A tryptophan on a β-strand, together with a phenylalanine on a nearby strand, gives an aromatic character to the site considered here on a DUF1488 domain-containing protein from Burkholderiales. The binder is an antibody Fv. No experimental affinity data underlie what follows; structures and binding outcomes alike are predictions.

Target sequence: MKPAAFYDLSSGTIRFWVLVDEQFVGASVRRESLHYRYSPHNTNDDPLQTFQAHTEELEGIVRRRIASGSREPVMLRDHDLMAG

Starting Fv: VH: EVQLVESGGGLVQPGGSLRLSCAASGFTVSDYAMHWVRQAPGKGLEWVASIYESFGGKSYADSVKGRFTISADTSKNTAYLQMNSLRAEDTAVYYCARGRGSGSRGRRRKREMYWGQGTLVTVSS VL: DIQMTQSPSSLSASVGDRVTITCRASQSIERLLAWYQQKPGSAPSLLIYSASKLYSGVPSRFSGSRSGTDFTLTISSLQPEDFATYYCQQYYLPLLYTFGQGTKVEIK

The predicted pose of the binder on its target:
Amino acid sequence: MKPAAFYDLSSGTIRFWVLVDEQFVGASVRRESLHYRYSPHNTNDDPLQTFQAHTEELEGIVRRRIASGSREPVMLRDHDLMAG
Amino acid sequence: EVQLVESGGGLVQPGGSLRLSCAASGFTVSDYAMHWVRQAPGKGLEWVASIYESFGGKSYADSVKGRFTISADTSKNTAYLQMNSLRAEDTAVYYCARGRGSGSRGRRRKREMYWGQGTLVTVSS
Amino acid sequence: DIQMTQSPSSLSASVGDRVTITCRASQSIERLLAWYQQKPGSAPSLLIYSASKLYSGVPSRFSGSRSGTDFTLTISSLQPEDFATYYCQQYYLPLLYTFGQGTKVEIK
Repeated sequence: MKPAAFYDLSSGTIRFWVLVDEQFVGASVRRESLHYRYSPHNTNDDPLQTFQAHTEELEGIVRRRIASGSREPVMLRDHDLMAG
Repeated sequence: EVQLVESGGGLVQPGGSLRLSCAASGFTVSDYAMHWVRQAPGKGLEWVASIYESFGGKSYADSVKGRFTISADTSKNTAYLQMNSLRAEDTAVYYCARGRGSGSRGRRRKREMYWGQGTLVTVSS
Repeated sequence: DIQMTQSPSSLSASVGDRVTITCRASQSIERLLAWYQQKPGSAPSLLIYSASKLYSGVPSRFSGSRSGTDFTLTISSLQPEDFATYYCQQYYLPLLYTFGQGTKVEIK
């Protein structure tokens, strides 16, 4: 069992947990970032559903950010989503 | 120097309410996960609730869901446990503990719990 | 929920004895298990983290090991100050921790 991701209305981000080196680290991604990366033509996309459809990629990005020295929580930037 | 000082314990009747406070010094409460752990007399440790203010997450043990609310006030550098609908089985010493910090790369050292001295809550008719 | 099943509930031992305490997780928790010592009237003290790593200042007679979801705390030669209650704790879930029910180590 792992903690569920959720949409935080006040920040406009999806908040989620990623298992890195035997522990969960906190991470976030803006709904606009998810929209423009994964569903740019969808006027009714749900950021949580978009997140759930791409969890493996997003978790991989978080792992790379941690490996390069980022502090938690890892706040994903648009540039991070472009780095394939 | 890190210090955690719990207060607000006392004697309360079943169905009553209490609010516990955990005043912190030596660190900023919102930068760390904060926990409440309780221990009934002669019994083991039971995790109760956690809050990670800067990330916005809270979690509760099944035994207290719907009755207890954890919160933090960064301006007072204090974590709280609001306890409602108290029952005899809630009688315990309640410890506040600091856990993992923000800015951590998930290193084990930063997951170590730093414990307060505890405050006694007695729920009795 | 992740349940931690600790055994035995209590044991009696003499100074110099080798003491073994076990803890089983209801699911995989990787190595994210800690062992605590608690003496009456005090908060718990960390002994072992990451299943087998000794916390700073803890005597080397304490050791921990893991086999799958089974975890063991060993005290190689029990000392008078080791009579206490011991708890395992999982910290695999970031904001939802669980403790074993404890093992009281008493003088024989």

Numbering is sequential along each chain. Binder residues are marked HC (heavy chain) or LC (light chain), and unmarked residues belong to the target. Each step is made on the best design so far, called the parent, and compared with it.

Step 1 combines HC R100Y with LC L93R. HC Arg100, in CDR-H3, forms a salt bridge with Glu72 and a hydrogen bond to the Phe24 backbone, while LC Leu93, in CDR-L3, rests on Pro3. The variant's predicted affinity is lower than the parent's, and it is dropped. No reliable pose emerges. Either removing the charge that pairs with Glu72 or placing one against Pro3 could be responsible.

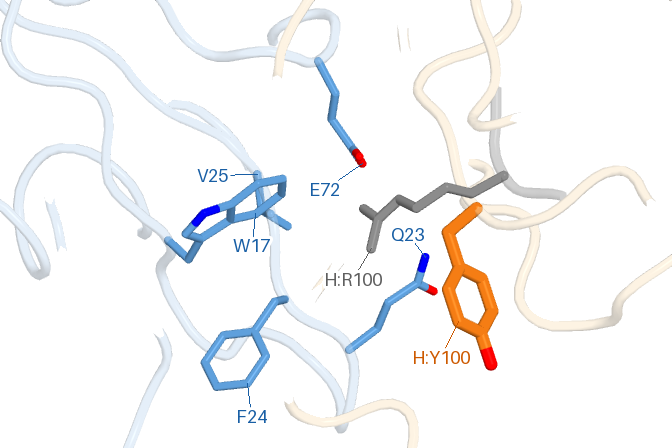
HC R100Y near Phe24 and Glu72, with the old side chain gray, the new one orange and target residues blue. The close-ups each come from a single predicted structure, whose polar contacts are dashed; the discussion ignores those that don't recur across predictions.

Step 2 is HC R111Y, at a CDR-H3 arginine that lies against Gln23 and hydrogen-bonds to it. With the tyrosine in place, predicted binding is stronger, and this variant becomes the parent. The ring only grazes Gln23, so the contacts do not explain the gain.

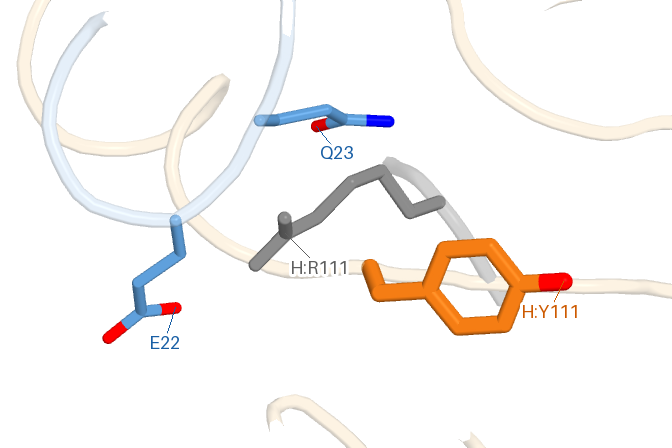
HC R111Y beside Glu22 and Gln23.

Step 3, LC S50W, enlarges a CDR-L2 serine that just reaches Glu22. Modelled binding holds steady, and the parent is retained. The indole packs against Glu22, and HC Arg100 and HC Arg109 gain hydrogen bonds to Gln23. However, LC Leu32 trades Glu22 for Leu19, and LC Leu93 leaves Lys2. The gains and losses may cancel.

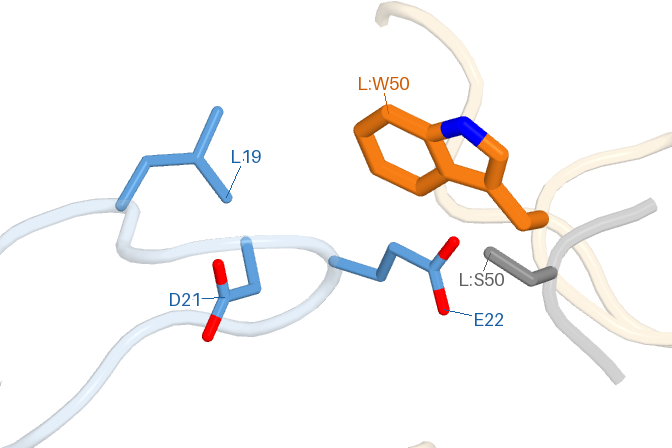
LC S50W with Leu19, Asp21 and Glu22.

Step 4 is LC P94L, in CDR-L3, where the proline nestles against Pro3, Trp17 and Phe24. Computed affinity is far lower than the parent's, and the edit is discarded. The complex cannot be modelled with confidence. Leucine is also nonpolar, so proline's compact shape or its restraint on the loop is probably what matters.

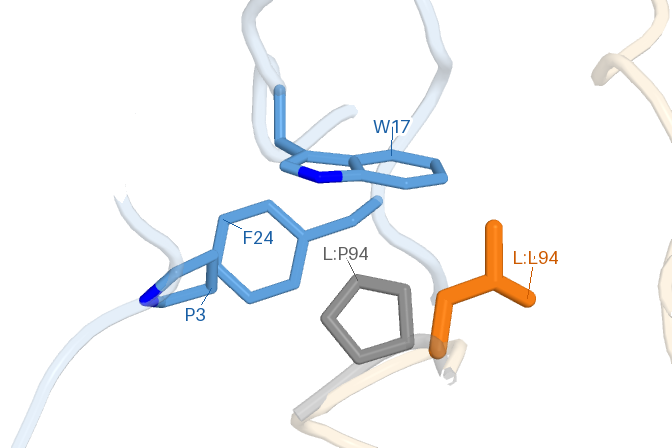
LC P94L laid onto the parent's pose, with Pro3, Trp17 and Phe24.

Step 5, LC Y49M, changes a framework tyrosine that has no persistent target contact. With methionine there, expected binding is about the same, and the parent stands. The new side chain also makes no lasting contact, which probably explains the indifference.

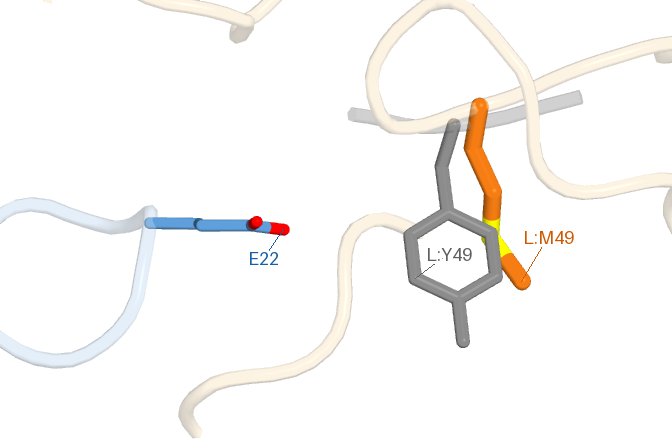
LC Y49M, with Glu22 drawn.

Step 6 is LC L93D. In the current parent, this leucine lies along Met1, Lys2 and Pro3. Predicted binding worsens sharply, and the edit is rejected. No dependable pose remains. Although an aspartate might in principle pair with Lys2, this stretch seems to prefer nonpolar packing, a reading that also fits the arginine of step 1.

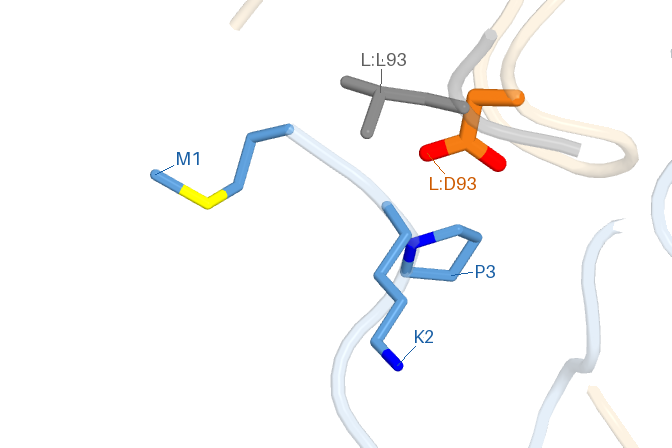
LC L93D beside Met1, Lys2 and Pro3.

Step 7 pairs HC Y52G with HC R100S. HC Tyr52, in CDR-H2, leans on Trp17, and HC Arg100 engages Glu72 and the Phe24 backbone. The pair gives lower predicted affinity and is set aside. The binding mode becomes uncertain. Glycine cannot cover Trp17 and serine cannot form a salt bridge, but their separate costs are unknown.

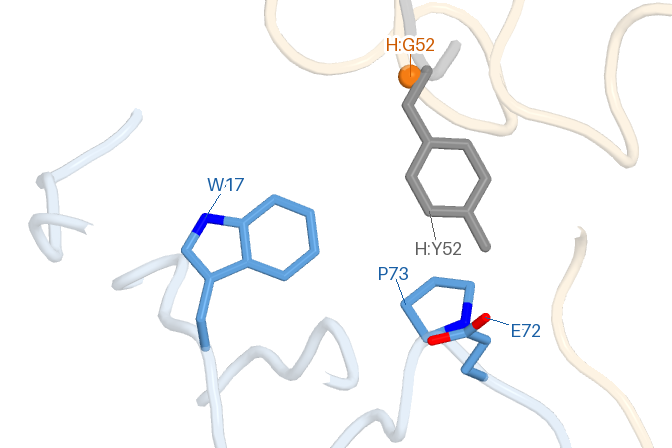
HC Y52G laid onto the parent's pose, with Trp17, Glu72 and Pro73.

Step 8, HC G101N, adds a side chain to a CDR-H3 glycine that brushes Glu72. With this edit, modelled binding roughly matches that of the parent, which is kept. The asparagine is equally peripheral, and a new hydrogen bond from HC Tyr52 to Glu72 brings no evident benefit.

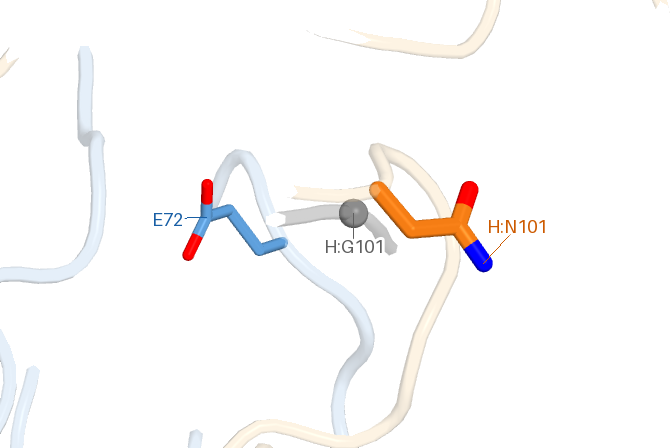
HC G101N near Glu72.

Step 9 combines HC S54G with HC S102R. HC Ser54, in CDR-H2, lightly touches Arg15 and Pro73, and HC Ser102, in CDR-H3, hydrogen-bonds to the Glu72 backbone. Predicted binding is essentially unchanged, so neither edit is adopted. The glycine skims only Pro73. The arginine keeps the hydrogen bond, adds a backbone-to-backbone one with Glu72, and packs against Arg71 and Glu72. Repulsion from Arg71 may offset these gains.

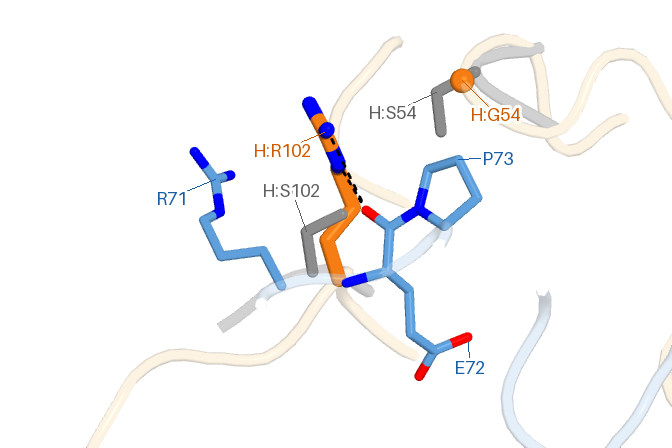
HC S102R and HC S54G with Arg71, Glu72 and Pro73.

Step 10 is HC F55S. This CDR-H2 phenylalanine spreads over the strand residues Arg15, Phe16, Trp17, Gly26 and Ala27, with a backbone hydrogen bond to Arg15. The variant's computed affinity is much lower, and the phenylalanine stays. No trustworthy pose is obtained. Serine could still offer the backbone bond, so the loss of the ring's broad packing is the likely cause.

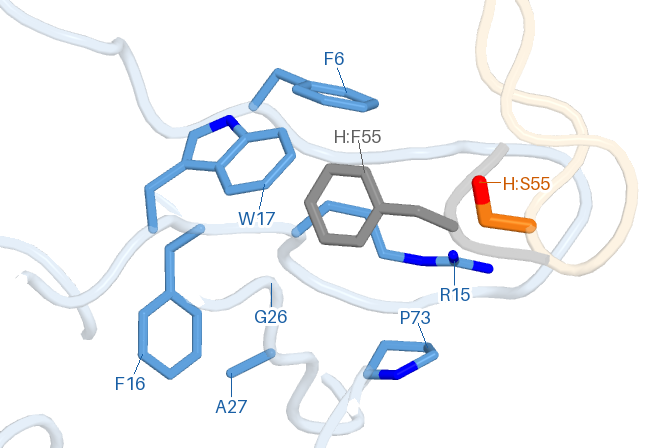
HC F55S laid onto the parent's pose, with Arg15, Phe16, Trp17, Gly26 and Ala27.

Step 11 introduces HC S102D and HC R108P, both in CDR-H3. The serine bonds to the Glu72 backbone, whereas the arginine has no lasting target contact. With both in place, predicted binding is stronger, and both are carried forward. HC Asp102 packs against Arg71 and Glu72, forming a salt bridge with the former and a backbone-to-backbone hydrogen bond with the latter. HC Pro108 makes no stable contact. Elsewhere, HC Tyr52 bonds to Glu72 and HC Arg109 to Gln23, although HC Arg107 nears the like-charged Arg71 and LC Leu93 leaves Lys2. Charge pairing, a stiffer loop or both may account for the gain.

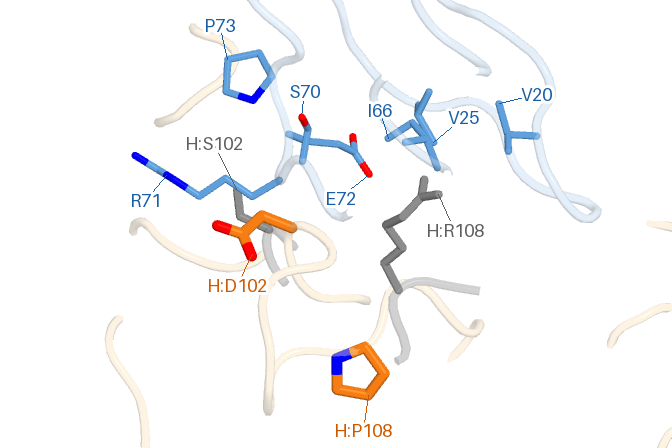
HC S102D and HC R108P with Val20, Arg71, Glu72 and Pro73.

Step 12 joins HC S54D to LC L96V. HC Ser54 now grazes Glu72 and Pro73, and LC Leu96, in CDR-L3, has no regular target contact. Expected binding worsens greatly, and the parent is retained. The variant lacks a credible pose. The aspartate may repel Glu72, though an indirect effect of the valine on CDR-L3 cannot be excluded.

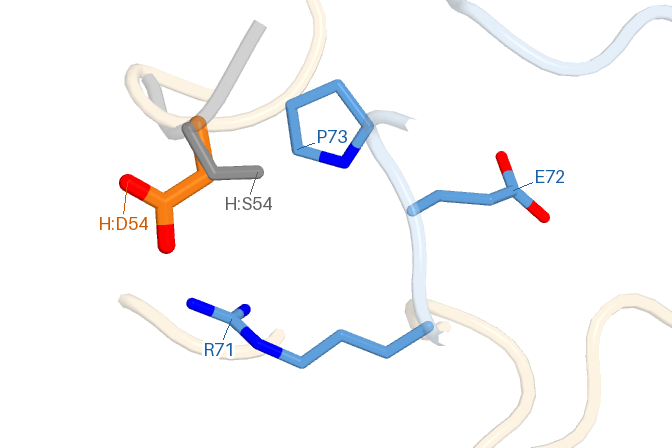
HC S54D near Arg71, Glu72 and Pro73.

Step 13 makes LC Y91W and LC Y92D in CDR-L3. LC Tyr91 only just meets Gln23, while LC Tyr92 sits against Pro3 and Phe24. Predicted affinity falls far below the parent's, and both edits are discarded. The pose is unresolved. A carboxylate is probably ill suited to those nonpolar rings, but the bulkier tryptophan may also contribute.

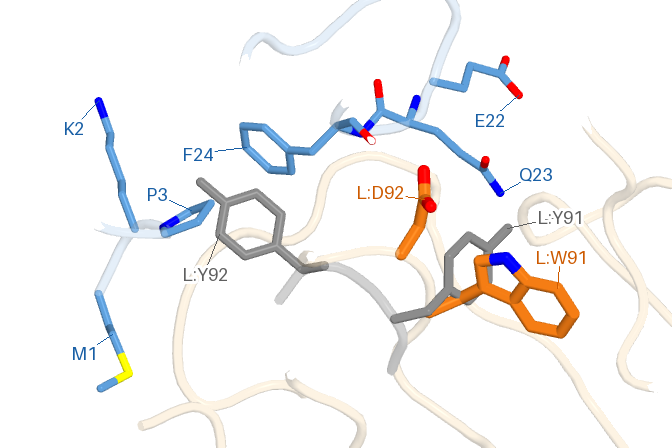
LC Y92D and LC Y91W laid onto the parent's pose, with Pro3, Gln23 and Phe24.

Step 14 combines LC S50T with LC P94A. LC Ser50 now hydrogen-bonds to Glu22, and LC Pro94 still meets Pro3, Trp17 and Phe24. With these edits, modelled binding is much weaker, and the parent stands. Again no reliable pose is found. Since LC position 50 tolerated tryptophan and LC position 94 did not tolerate leucine, losing the proline is the likelier cause, though this step does not isolate it.

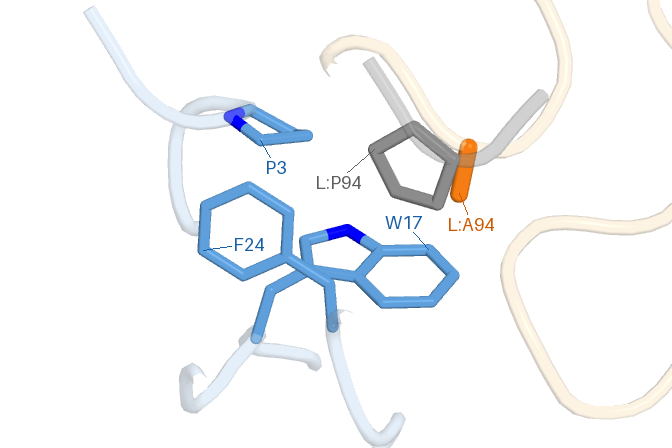
LC P94A with Pro3, Trp17 and Phe24.

Step 15 is HC A33P, at a CDR-H1 alanine with no sustained target contact. Predicted binding improves, and the variant becomes the parent. The proline also stays clear of the target, but HC Ser54 and HC Phe55 now pack on Pro73, and HC Phe55 on Phe16. Hydrogen bonds from HC Tyr52 and HC Asp102 to Glu72, and from HC Arg100 to Phe24, are lost. The effect appears indirect, perhaps through a more rigid CDR-H1 that helps seat CDR-H2.

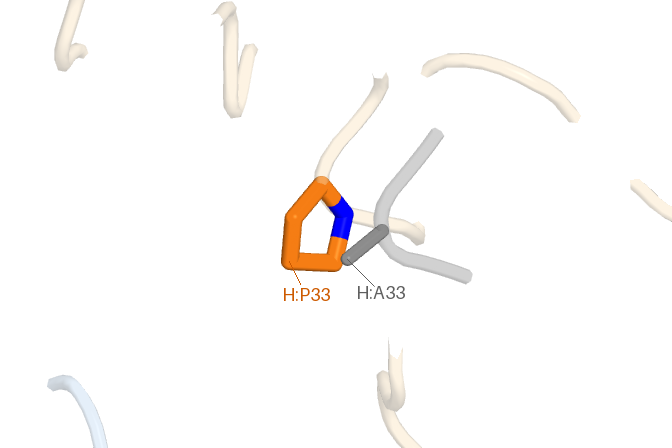
HC A33P, with no target residue close enough to be drawn.

Step 16 pairs HC Y52W with HC R100P. HC Tyr52 packs against Trp17 and Pro73, and HC Arg100 bonds to Gln23 and forms its salt bridge with Glu72. The variant's computed affinity is far lower, and it is dropped. The tryptophan keeps the tyrosine's partners, but the proline merely rests on Gln23. HC Phe55 loses Phe6 and Phe16, and HC Ser54 loses Pro73, while LC Tyr92 gains Lys2. The missing salt bridge and a CDR-H2 displaced by the larger ring are both plausible causes.

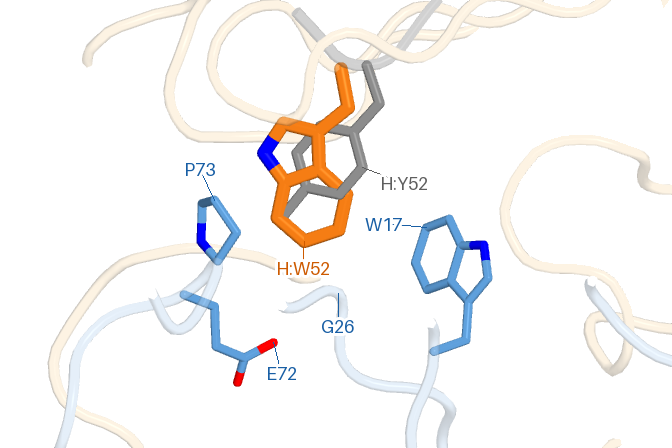
HC Y52W with Trp17, Gly26, Glu72 and Pro73.

Step 17 introduces HC G99D and LC Y92F. The CDR-H3 glycine has no consistent target contact, and the tyrosine lies against Pro3 and Phe24. With both edits, predicted binding is stronger than for the parent, and both are kept. The phenylalanine preserves the tyrosine's packing, and the aspartate makes no lasting contact. HC Pro108 now meets Val20 and Asp21, HC Arg100 switches its hydrogen bond from Gln23 back to the Phe24 backbone, and HC Asp102 loses Arg71, salt bridge included. A reshaped CDR-H3 or a less polar ring at LC position 92 could explain the gain.

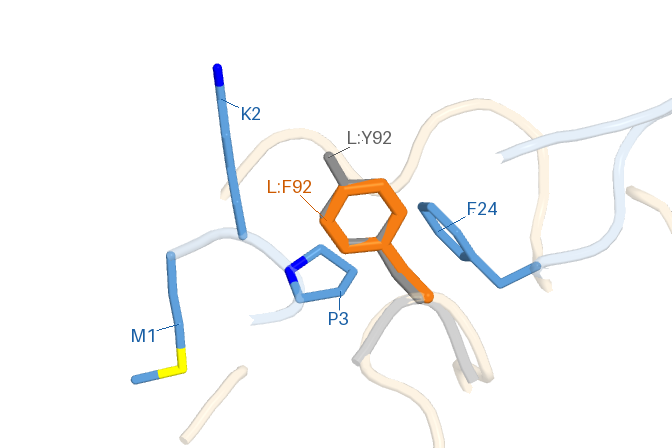
LC Y92F with Met1, Lys2, Pro3 and Phe24.

The step 17 variant is the best design overall. It carries HC A33P, G99D, S102D, R108P and R111Y, together with LC Y92F. Its modelled interface is confident, and its predicted binding is far better than that of the starting Fv.

Final Fv: VH: EVQLVESGGGLVQPGGSLRLSCAASGFTVSDYPMHWVRQAPGKGLEWVASIYESFGGKSYADSVKGRFTISADTSKNTAYLQMNSLRAEDTAVYYCARDRGDGSRGRPRKYEMYWGQGTLVTVSS VL: DIQMTQSPSSLSASVGDRVTITCRASQSIERLLAWYQQKPGSAPSLLIYSASKLYSGVPSRFSGSRSGTDFTLTISSLQPEDFATYYCQQYFLPLLYTFGQGTKVEIK

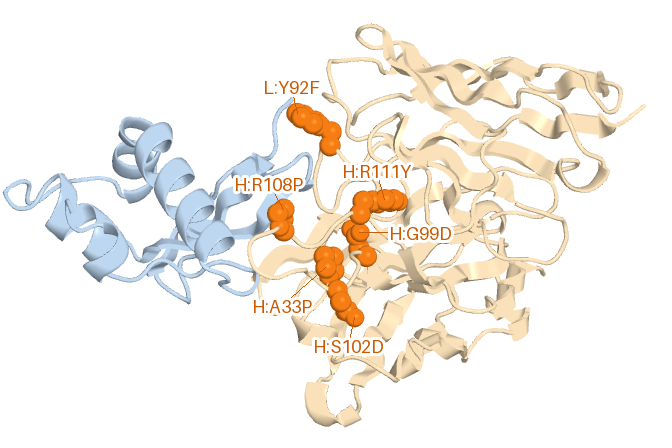
The final complex, with the target pale blue, the binder pale orange and side chains that differ from the start as orange spheres.

For this target, the predictions favor close nonpolar packing around Trp17, Phe24 and Pro3. Single edits give the clearest support for an aromatic ring at HC 55 across the strands, proline at LC 94, and a hydrophobic side chain at LC 93 along Met1 to Pro3. Paired edits suggest keeping tyrosine at HC 52 against Trp17 and Pro73, and an aromatic ring at LC 92.

Around this patch, the models favor basic partners for the target's glutamates. HC Arg100 and HC Arg109 pair with Glu72, while LC Arg31 and LC Lys53 pair with Glu22. Every variant lacking HC Arg100 fares worse, although each carries a second edit. The Arg71 salt bridge, by contrast, appears dispensable. Proline at HC 33 and tyrosine at HC 111 each improve predicted binding with little or no direct contact when introduced.

The predictions argue against shrinking HC Phe55, replacing LC Pro94 or putting a charge at LC 93 and, less certainly, against an acidic residue at LC 92 or HC 54.